# Nanobody variants against an anti-sigma factor antagonist

Target, an anti-sigma factor antagonist: MDLDLSARDLEGVSVVAVNGEIDVYTAPRLRDRITDLVGSGTYRIVIDLEGVEFLDSTGLGVLVGGLKKVRAHNGSLQLVCTQERLLKIFRITGLAKVFAIHEDVASAVAAA

Starting nanobody, numbered sequentially along the chain: EVQLVESGGGLVQAGGSLRLSCVASGIIISLTVMAWYRQPPGNERDWVATIIGDDIFYADSVKGRFTVSRDNAKNTLYLQMNSLEPEDTATYYCWDFKKDIWGQGTLVTVSS

In silico complex, binder last:
Amino acid sequence: MDLDLSARDLEGVSVVAVNGEIDVYTAPRLRDRITDLVGSGTYRIVIDLEGVEFLDSTGLGVLVGGLKKVRAHNGSLQLVCTQERLLKIFRITGLAKVFAIHEDVASAVAAA
Amino acid sequence: EVQLVESGGGLVQAGGSLRLSCVASGIIISLTVMAWYRQPPGNERDWVATIIGDDIFYADSVKGRFTVSRDNAKNTLYLQMNSLEPEDTATYYCWDFKKDIWGQGTLVTVSS
């Protein structure tokens, strides 16, 4: 149950790469990172999910919460994901119609 | 054992209203992602709405007419359907993300 988060700035967009499992034990770390970014004035965020091995309902809630936070500041939260297993989760929850999901970081940054 | 039991379907005139219930056992619905789907006769299941925590997302075709609510004490999810149209005719299902469990469905028929 490890989660590794790394962030970098790309053209004024903060890219948060997530590696490991997002579950009830690790999701607070992602939530806190997003909260800290928004609190410091960063409203254009990309969450790179390509390294994510597991995503549960708590993790989905954190992503939705992050989206709401940036939208309150007229910002955006873009996702990067090509893993079919995760994409199916976004589809069957209807969240694929809520989030913009991109195949690579460059595309997500361009849309942010 | 996890079970979802839908009820409240029936025959209603166009312009009418119905409230559907989904009673859950074996899971706590406030701790998961829940959704409503519908399957029109002879068609695939279509996403209707999703609830994640206190956030609710609707398909465009039902937005403004349908409302999701939850009673945590009764472990019950509701779908209030107003201004019903004949194209709303379908079997309605509730779905739980955590266990990937569907109910047996409740038939709604909207007559003109």

All structures and changes in binding described here were computed, and none was measured at the bench.

## Variant 1

The binder bearing p.Thr50Tyr was predicted to engage the target far less tightly than the starting design, which remained the running best. Thr50, in the binder's CDR2, had hydrogen-bonded to the backbone of target Thr93. With tyrosine, no reliable pose emerged, perhaps because the ring could not fit so close to the target's main chain.

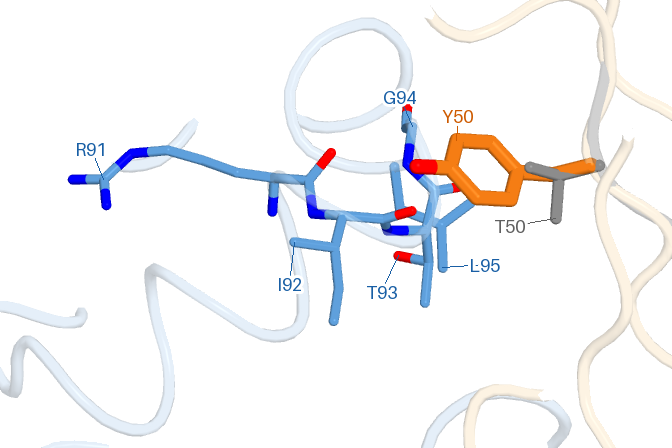
The p.Thr50Tyr variant is laid onto the earlier pose near target Ile92, Thr93 and Gly94, with the old side chain gray, the new one orange and target residues blue. In every panel, a dashed line is a polar contact in that particular model; a bond that most other predictions lack is treated as absent in the text.

## Variant 2

Together, p.Leu31Ile, p.Thr50Ile and p.Phe57Leu greatly weakened predicted binding. Leu31 in CDR1 had only grazed target Ser57, but the two CDR2 replacements removed the hydroxyl facing target Thr93 and the ring resting on target Val64 and Val98. The complex could not be modelled with confidence, and either loss might have been responsible.

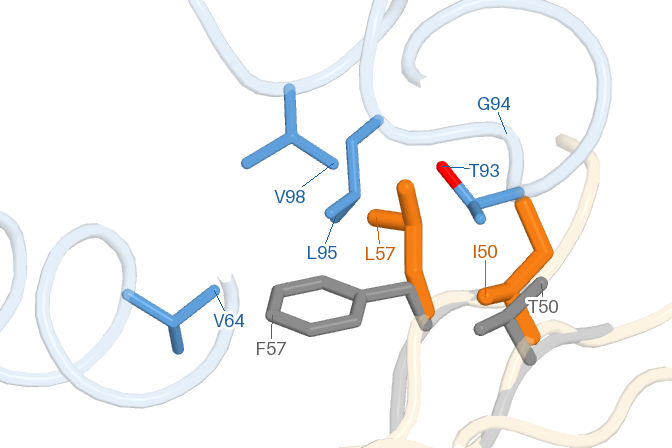
The p.Phe57Leu and p.Thr50Ile replacements are laid onto the earlier pose beside target Val64, Thr93 and Val98.

## Variant 3

Once p.Ile52Leu and p.Lys99Phe were in the sequence, predicted affinity was higher. In CDR2, Ile52 had lain against target Leu95, whereas Leu52 met target Leu60 and Gly61. Leucine branches farther from its backbone, which may suit the shallow surface that a glycine leaves on a helix. Binder position 99, in CDR3, made no lasting contact with either side chain, though its contribution was not tested separately. Both replacements entered the running best.

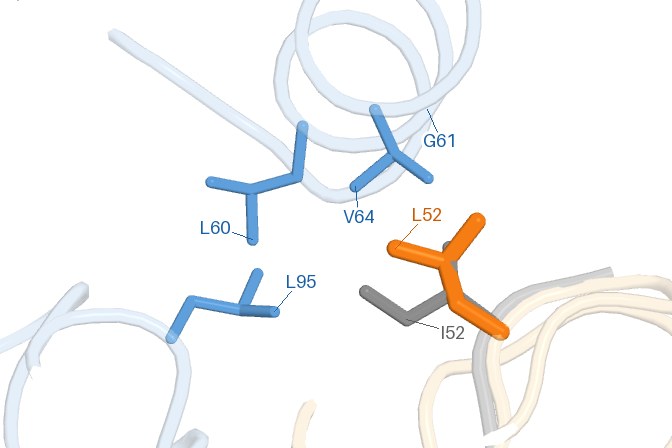
The p.Ile52Leu replacement is shown with target Leu60, Gly61, Val64 and Leu95.

## Variant 4

Next came p.Leu52Phe with p.Asp55Val. The pair badly hurt predicted binding and left the pose uncertain. Phenylalanine put a rigid ring where leucine had fitted against target Leu60 and Gly61. Valine removed the CDR2 aspartate that had touched target Val64 and formed a salt bridge with target Lys68. Crowding at position 52 was plausible, but the two effects could not be separated.

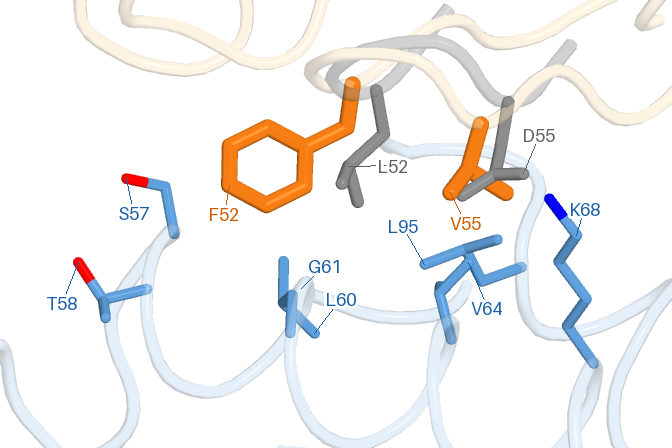
The p.Leu52Phe and p.Asp55Val replacements are shown near target Leu60, Gly61, Val64 and Lys68.

## Variant 5

The binder bearing p.Thr50Asp, p.Leu52Gln and p.Asp55Asn was expected to hold the target much less tightly than the running best. No convincing pose was found. The replacements brought a negative charge to the backbone of target Thr93, a polar amide to the nonpolar patch at target Leu60, and a neutral partner to target Lys68. The first two may have been costly to bury.

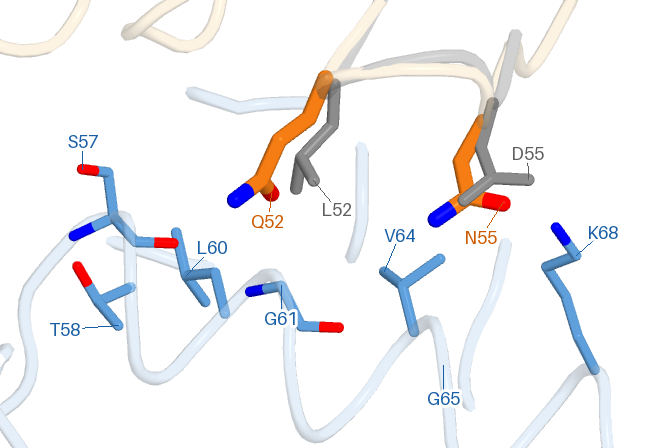
The p.Leu52Gln and p.Asp55Asn replacements are laid onto the earlier pose near target Leu60, Gly61, Val64 and Lys68.

## Variant 6

On its own, p.Asp55Glu weakened predicted binding. Glutamate kept both the packing against target Val64 and the salt bridge to target Lys68, so the contacts did not explain the decline. A longer, more flexible side chain may simply have cost more to hold in place.

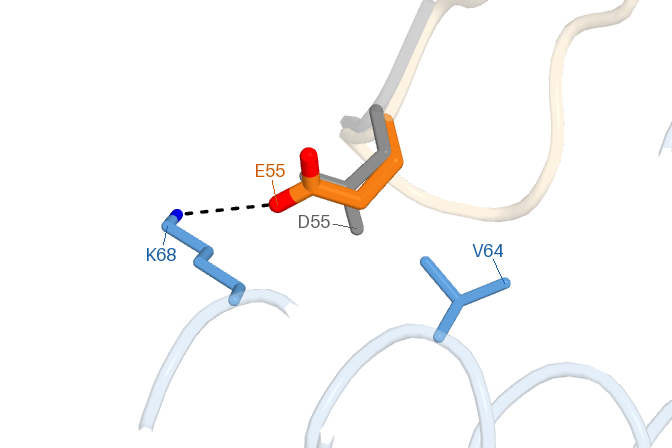
The p.Asp55Glu replacement is shown with target Val64 and Lys68.

## Variant 7

With p.Thr50Gln and p.Asp100Glu in the sequence, computed affinity was far lower, and the binder had no dependable pose. Asp100, in CDR3, had merely brushed target Ile92, so my suspicion fell on position 50. Glutamine can donate a hydrogen bond, but it was probably too long to reproduce threonine's bond to the backbone of target Thr93.

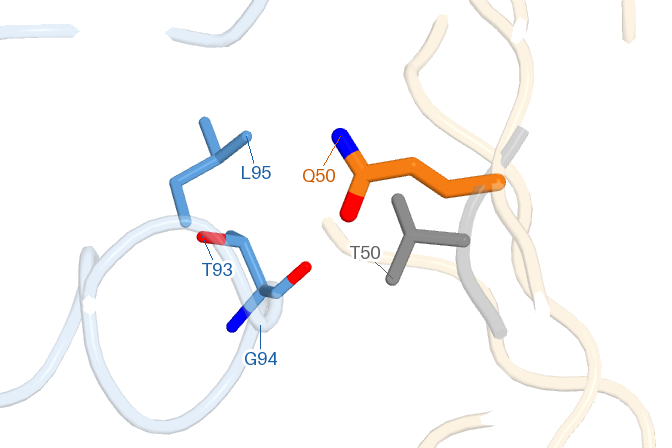
The p.Thr50Gln replacement is shown beside target Thr93, Gly94 and Leu95.

## Variant 8

Consider p.Leu52Tyr. It severely hurt predicted binding, and the pose became unreliable. Because this replacement came alone, the loss could be assigned to position 52. The space against target Leu60 and Gly61 apparently took a leucine but not an aromatic ring, consistent with the earlier variant carrying phenylalanine here.

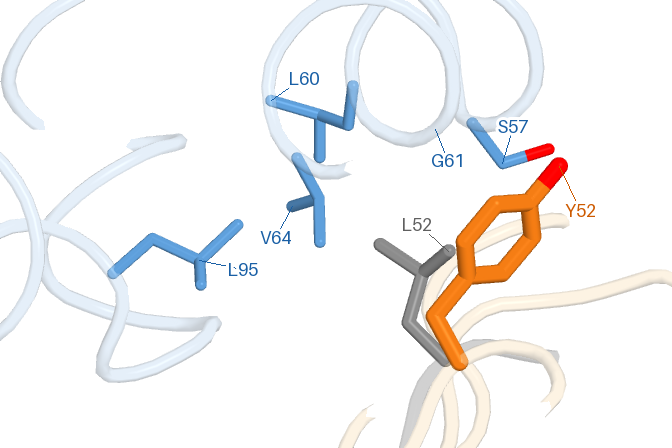
The p.Leu52Tyr replacement is shown with target Ser57, Leu60, Gly61 and Val64.

## Variant 9

The binder bearing p.Val33Glu, p.Thr50Met and p.Leu52Val was predicted to engage the target far less tightly than the running best. Val33, in CDR1, had lightly touched target Ser57 and Thr93, and glutamate introduced a charge there. Methionine lacked the hydroxyl of Thr50, and valine had less reach toward target Leu60 and Gly61. Without a trustworthy pose, I could not apportion the effect.

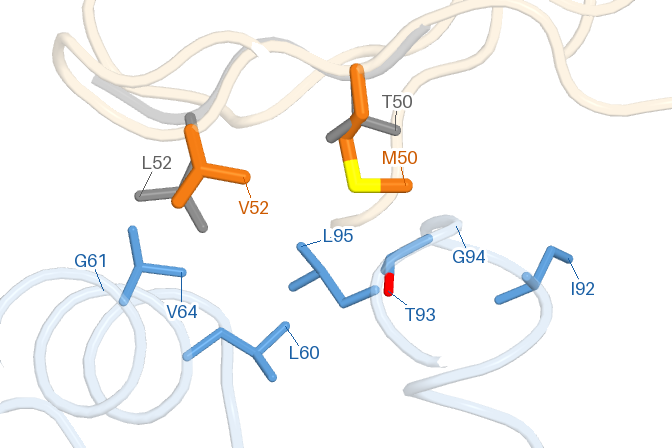
The p.Thr50Met and p.Leu52Val replacements are laid onto the earlier pose near target Leu60, Gly61 and Thr93.

## Variant 10

The combination of p.Val33Ser and p.Trp95Val sharply weakened predicted binding and gave no well-defined complex. Trp95, in the binder's CDR3, had covered target Ile92 and Thr93, and valine offers only a fraction of that surface. This seemed the likelier cause, although serine also reduced the bulk at binder position 33.

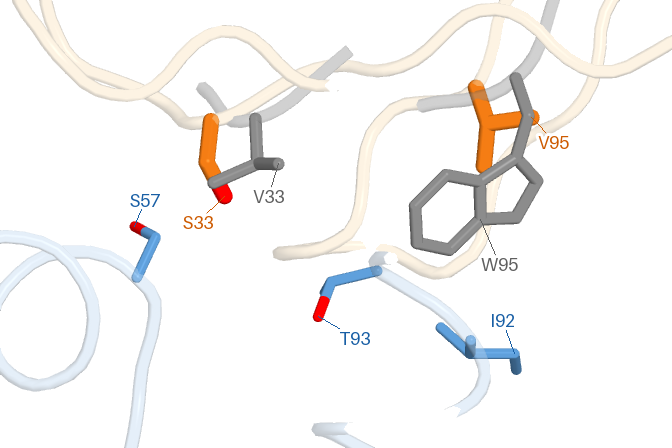
The p.Trp95Val and p.Val33Ser replacements are shown with target Ser57, Ile92 and Thr93.

## Variant 11

Once p.Asp55Phe was in the sequence, predicted affinity was essentially unchanged. The salt bridge disappeared, but the ring lay along target Val64, Gly65 and Lys68, and binder Val33 settled against target Thr93. The added packing may have offset the lost charge pair, which was evidently dispensable in this model. The running best kept Asp55.

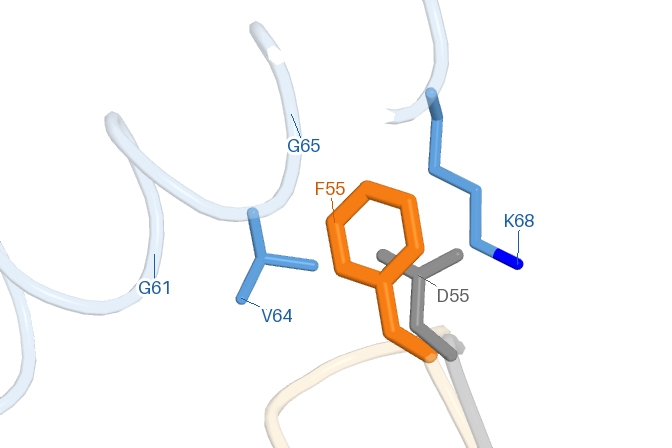
The p.Asp55Phe replacement is shown with target Gly61, Val64, Gly65 and Lys68.

## Variant 12

Then came p.Ile56Leu, p.Phe97Leu and p.Asp100Ser. Together they helped predicted binding. In CDR3, Leu97 retained phenylalanine's contacts with target Ser57, Ile89 and Thr93 but gave up target Asp56 and Leu60. Ser100 lost the faint touch on target Ile92, and binder position 56, in CDR2, still made no stable contact.

Binder Val33 now packed against target Thr93, so the smaller residue at 97 may have let its neighbours seat more closely. No single replacement could be credited, and all three were carried forward.

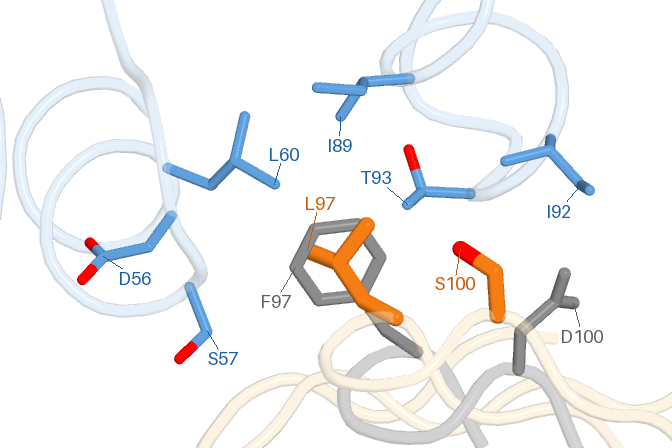
The p.Phe97Leu and p.Asp100Ser replacements are shown near target Ser57, Ile89, Ile92 and Thr93.

## Variant 13

The binder bearing p.Thr50Tyr, p.Leu52Ile and p.Asp55Tyr was expected to grip the target much less tightly than the running best, and could not be placed reliably. The replacements altered the binder's contacts with target Thr93, Leu60, Gly61, Val64 and Lys68. Isoleucine at 52 and a ring at 55 had each been compatible with a pose before. Tyrosine at 50 had not, making it the leading suspect.

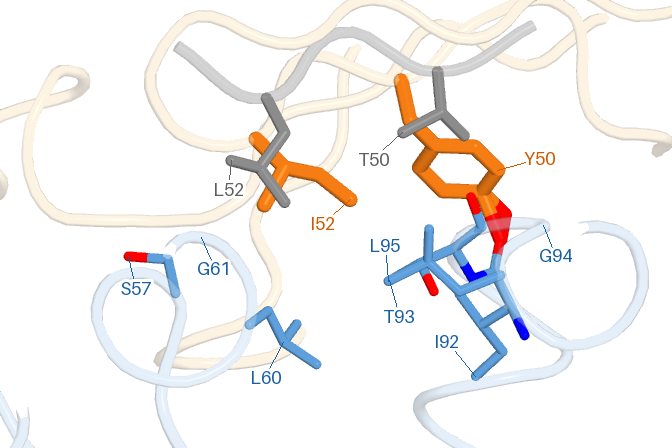
The p.Leu52Ile and p.Thr50Tyr replacements are shown near target Leu60, Gly61 and Thr93.

## Variant 14

By itself, p.Phe57Leu greatly weakened predicted binding. The binder's Phe57 had spanned target Val64, Leu95 and Val98, whereas leucine reached only the last two. Being hydrophobic was apparently not enough here: the breadth of the ring seemed necessary to bridge the target's helices.

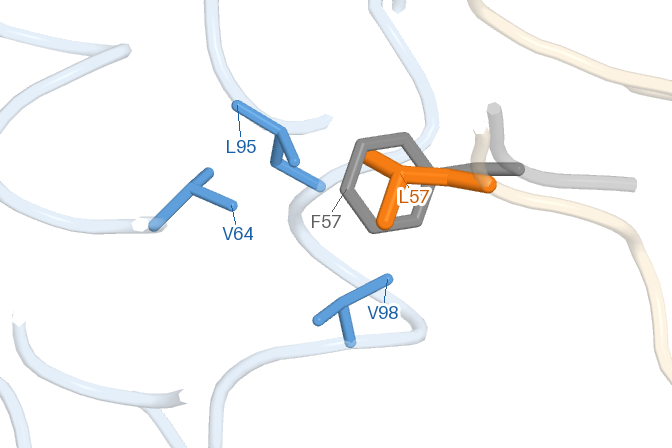
The p.Phe57Leu replacement is shown with target Val64, Leu95 and Val98.

## Variant 15

With p.Leu31Ile and p.Asp55Gln in the sequence, modelled affinity was lower. In the running best, the backbone of binder Leu31 hydrogen-bonded to target Ser57, but Ile31 made only glancing contact, perhaps because its branching shifted the loop. Gln55 lay against target Val64 and Lys68 with neither aspartate's charge nor phenylalanine's broad face. Either change could have contributed.

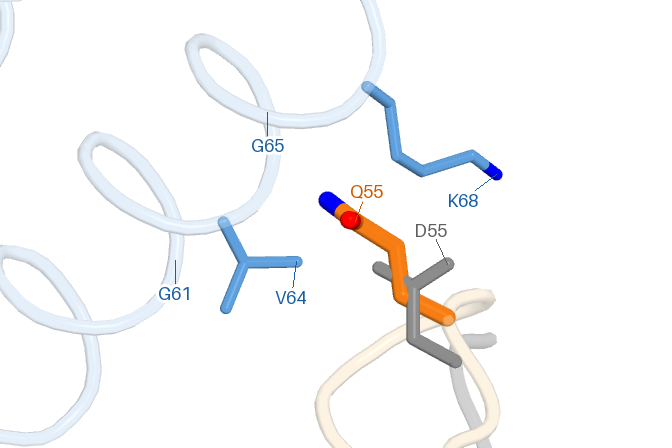
The p.Asp55Gln replacement is shown with target Gly61, Val64, Gly65 and Lys68.

## Variant 16

Consider now p.Val33Thr. It helped predicted binding. Valine had packed against target Ser57 and Thr93. Threonine, which is almost the same shape, kept the Thr93 contact and added side-chain and backbone hydrogen bonds with Ser57. The likely advantage was a polar partner for the serine at no cost in fit.

Elsewhere on the binder, framework Trp47 gained a hydrogen bond to the backbone of target Thr93, and Leu52 reached target Ser57. This variant became the running best.

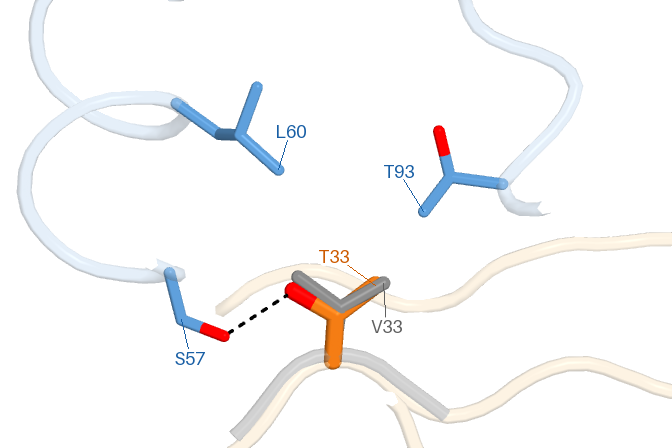
The p.Val33Thr replacement is shown with target Ser57, Leu60 and Thr93.

## Variant 17

The binder bearing p.Thr32Leu and p.Trp95Gln was predicted to engage the target far less tightly than the running best, with no credible pose. Thr32, in CDR1, had only skimmed target Ser57, while Trp95 had rested on target Ile92 and Thr93. As with valine earlier, removing the large indole was the probable cause, though neither variant tested that alone.

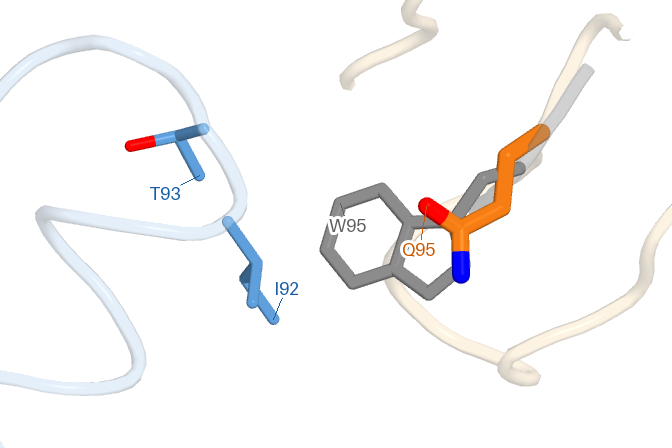
The p.Trp95Gln replacement is shown with target Ile92 and Thr93.

## Variant 18

The single replacement p.Phe57Val weakened predicted binding by a wide margin. Valine scarcely reached target Val64, Leu95 and Val98, all of which the ring had packed against. Binder Thr33 also lost its packing on target Thr93, and binder Leu52 its contact with target Ser57. This suggested that the ring helped to seat the neighbouring interface too.

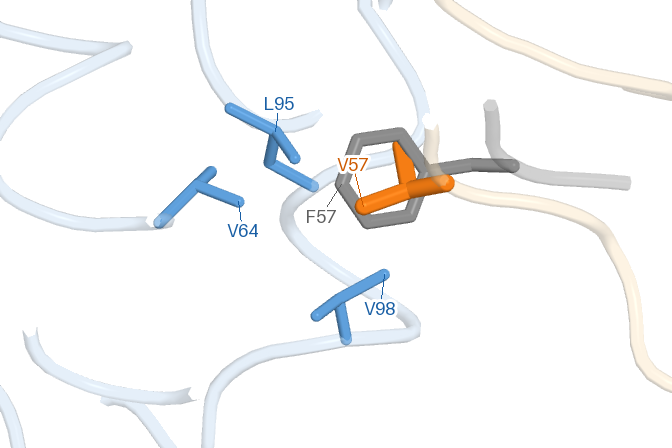
The p.Phe57Val replacement is shown with target Val64, Leu95 and Val98.

## The final design and what the target wants

The best design overall was variant 16, carrying p.Val33Thr, p.Ile52Leu, p.Ile56Leu, p.Phe97Leu, p.Lys99Phe and p.Asp100Ser. Its interface was modelled with confidence, and its predicted binding was far better than that of the starting nanobody.

Final sequence: EVQLVESGGGLVQAGGSLRLSCVASGIIISLTTMAWYRQPPGNERDWVATILGDDLFYADSVKGRFTVSRDNAKNTLYLQMNSLEPEDTATYYCWDLKFSIWGQGTLVTVSS

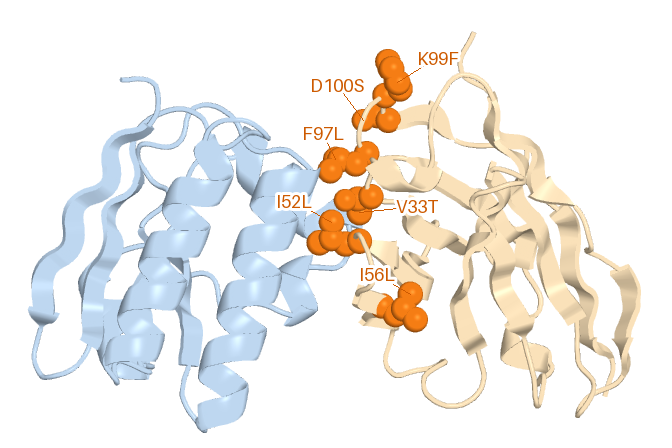
The whole final complex is shown with the target pale blue, the binder pale orange and the side chains that differ from the start as orange spheres.

The predictions favored closely fitted nonpolar side chains on the target's helices. On the binder, that meant a broad ring at 57 across target Val64, Leu95 and Val98, and leucine at 52 against target Leu60 and Gly61. They also favored keeping Trp95 over target Ile92 and Thr93, while leucine sufficed at 97 beside target Ile89.

The preferred polar residues were small: binder Thr33 to pair with target Ser57, and binder Thr50 to bond with the backbone of target Thr93. Framework Tyr37 and Trp47, which were never varied, added hydrogen bonds to the backbone of target Ile92 and Thr93, respectively. Binder position 55 allowed more choice, with aspartate and phenylalanine doing about equally well beside target Lys68 and glutamate less well.

The predictions argued against aromatic rings at binder position 52 and smaller side chains at 57. Every variant that replaced Thr50 or Trp95 also fared much worse, though only tyrosine at 50 was tested alone.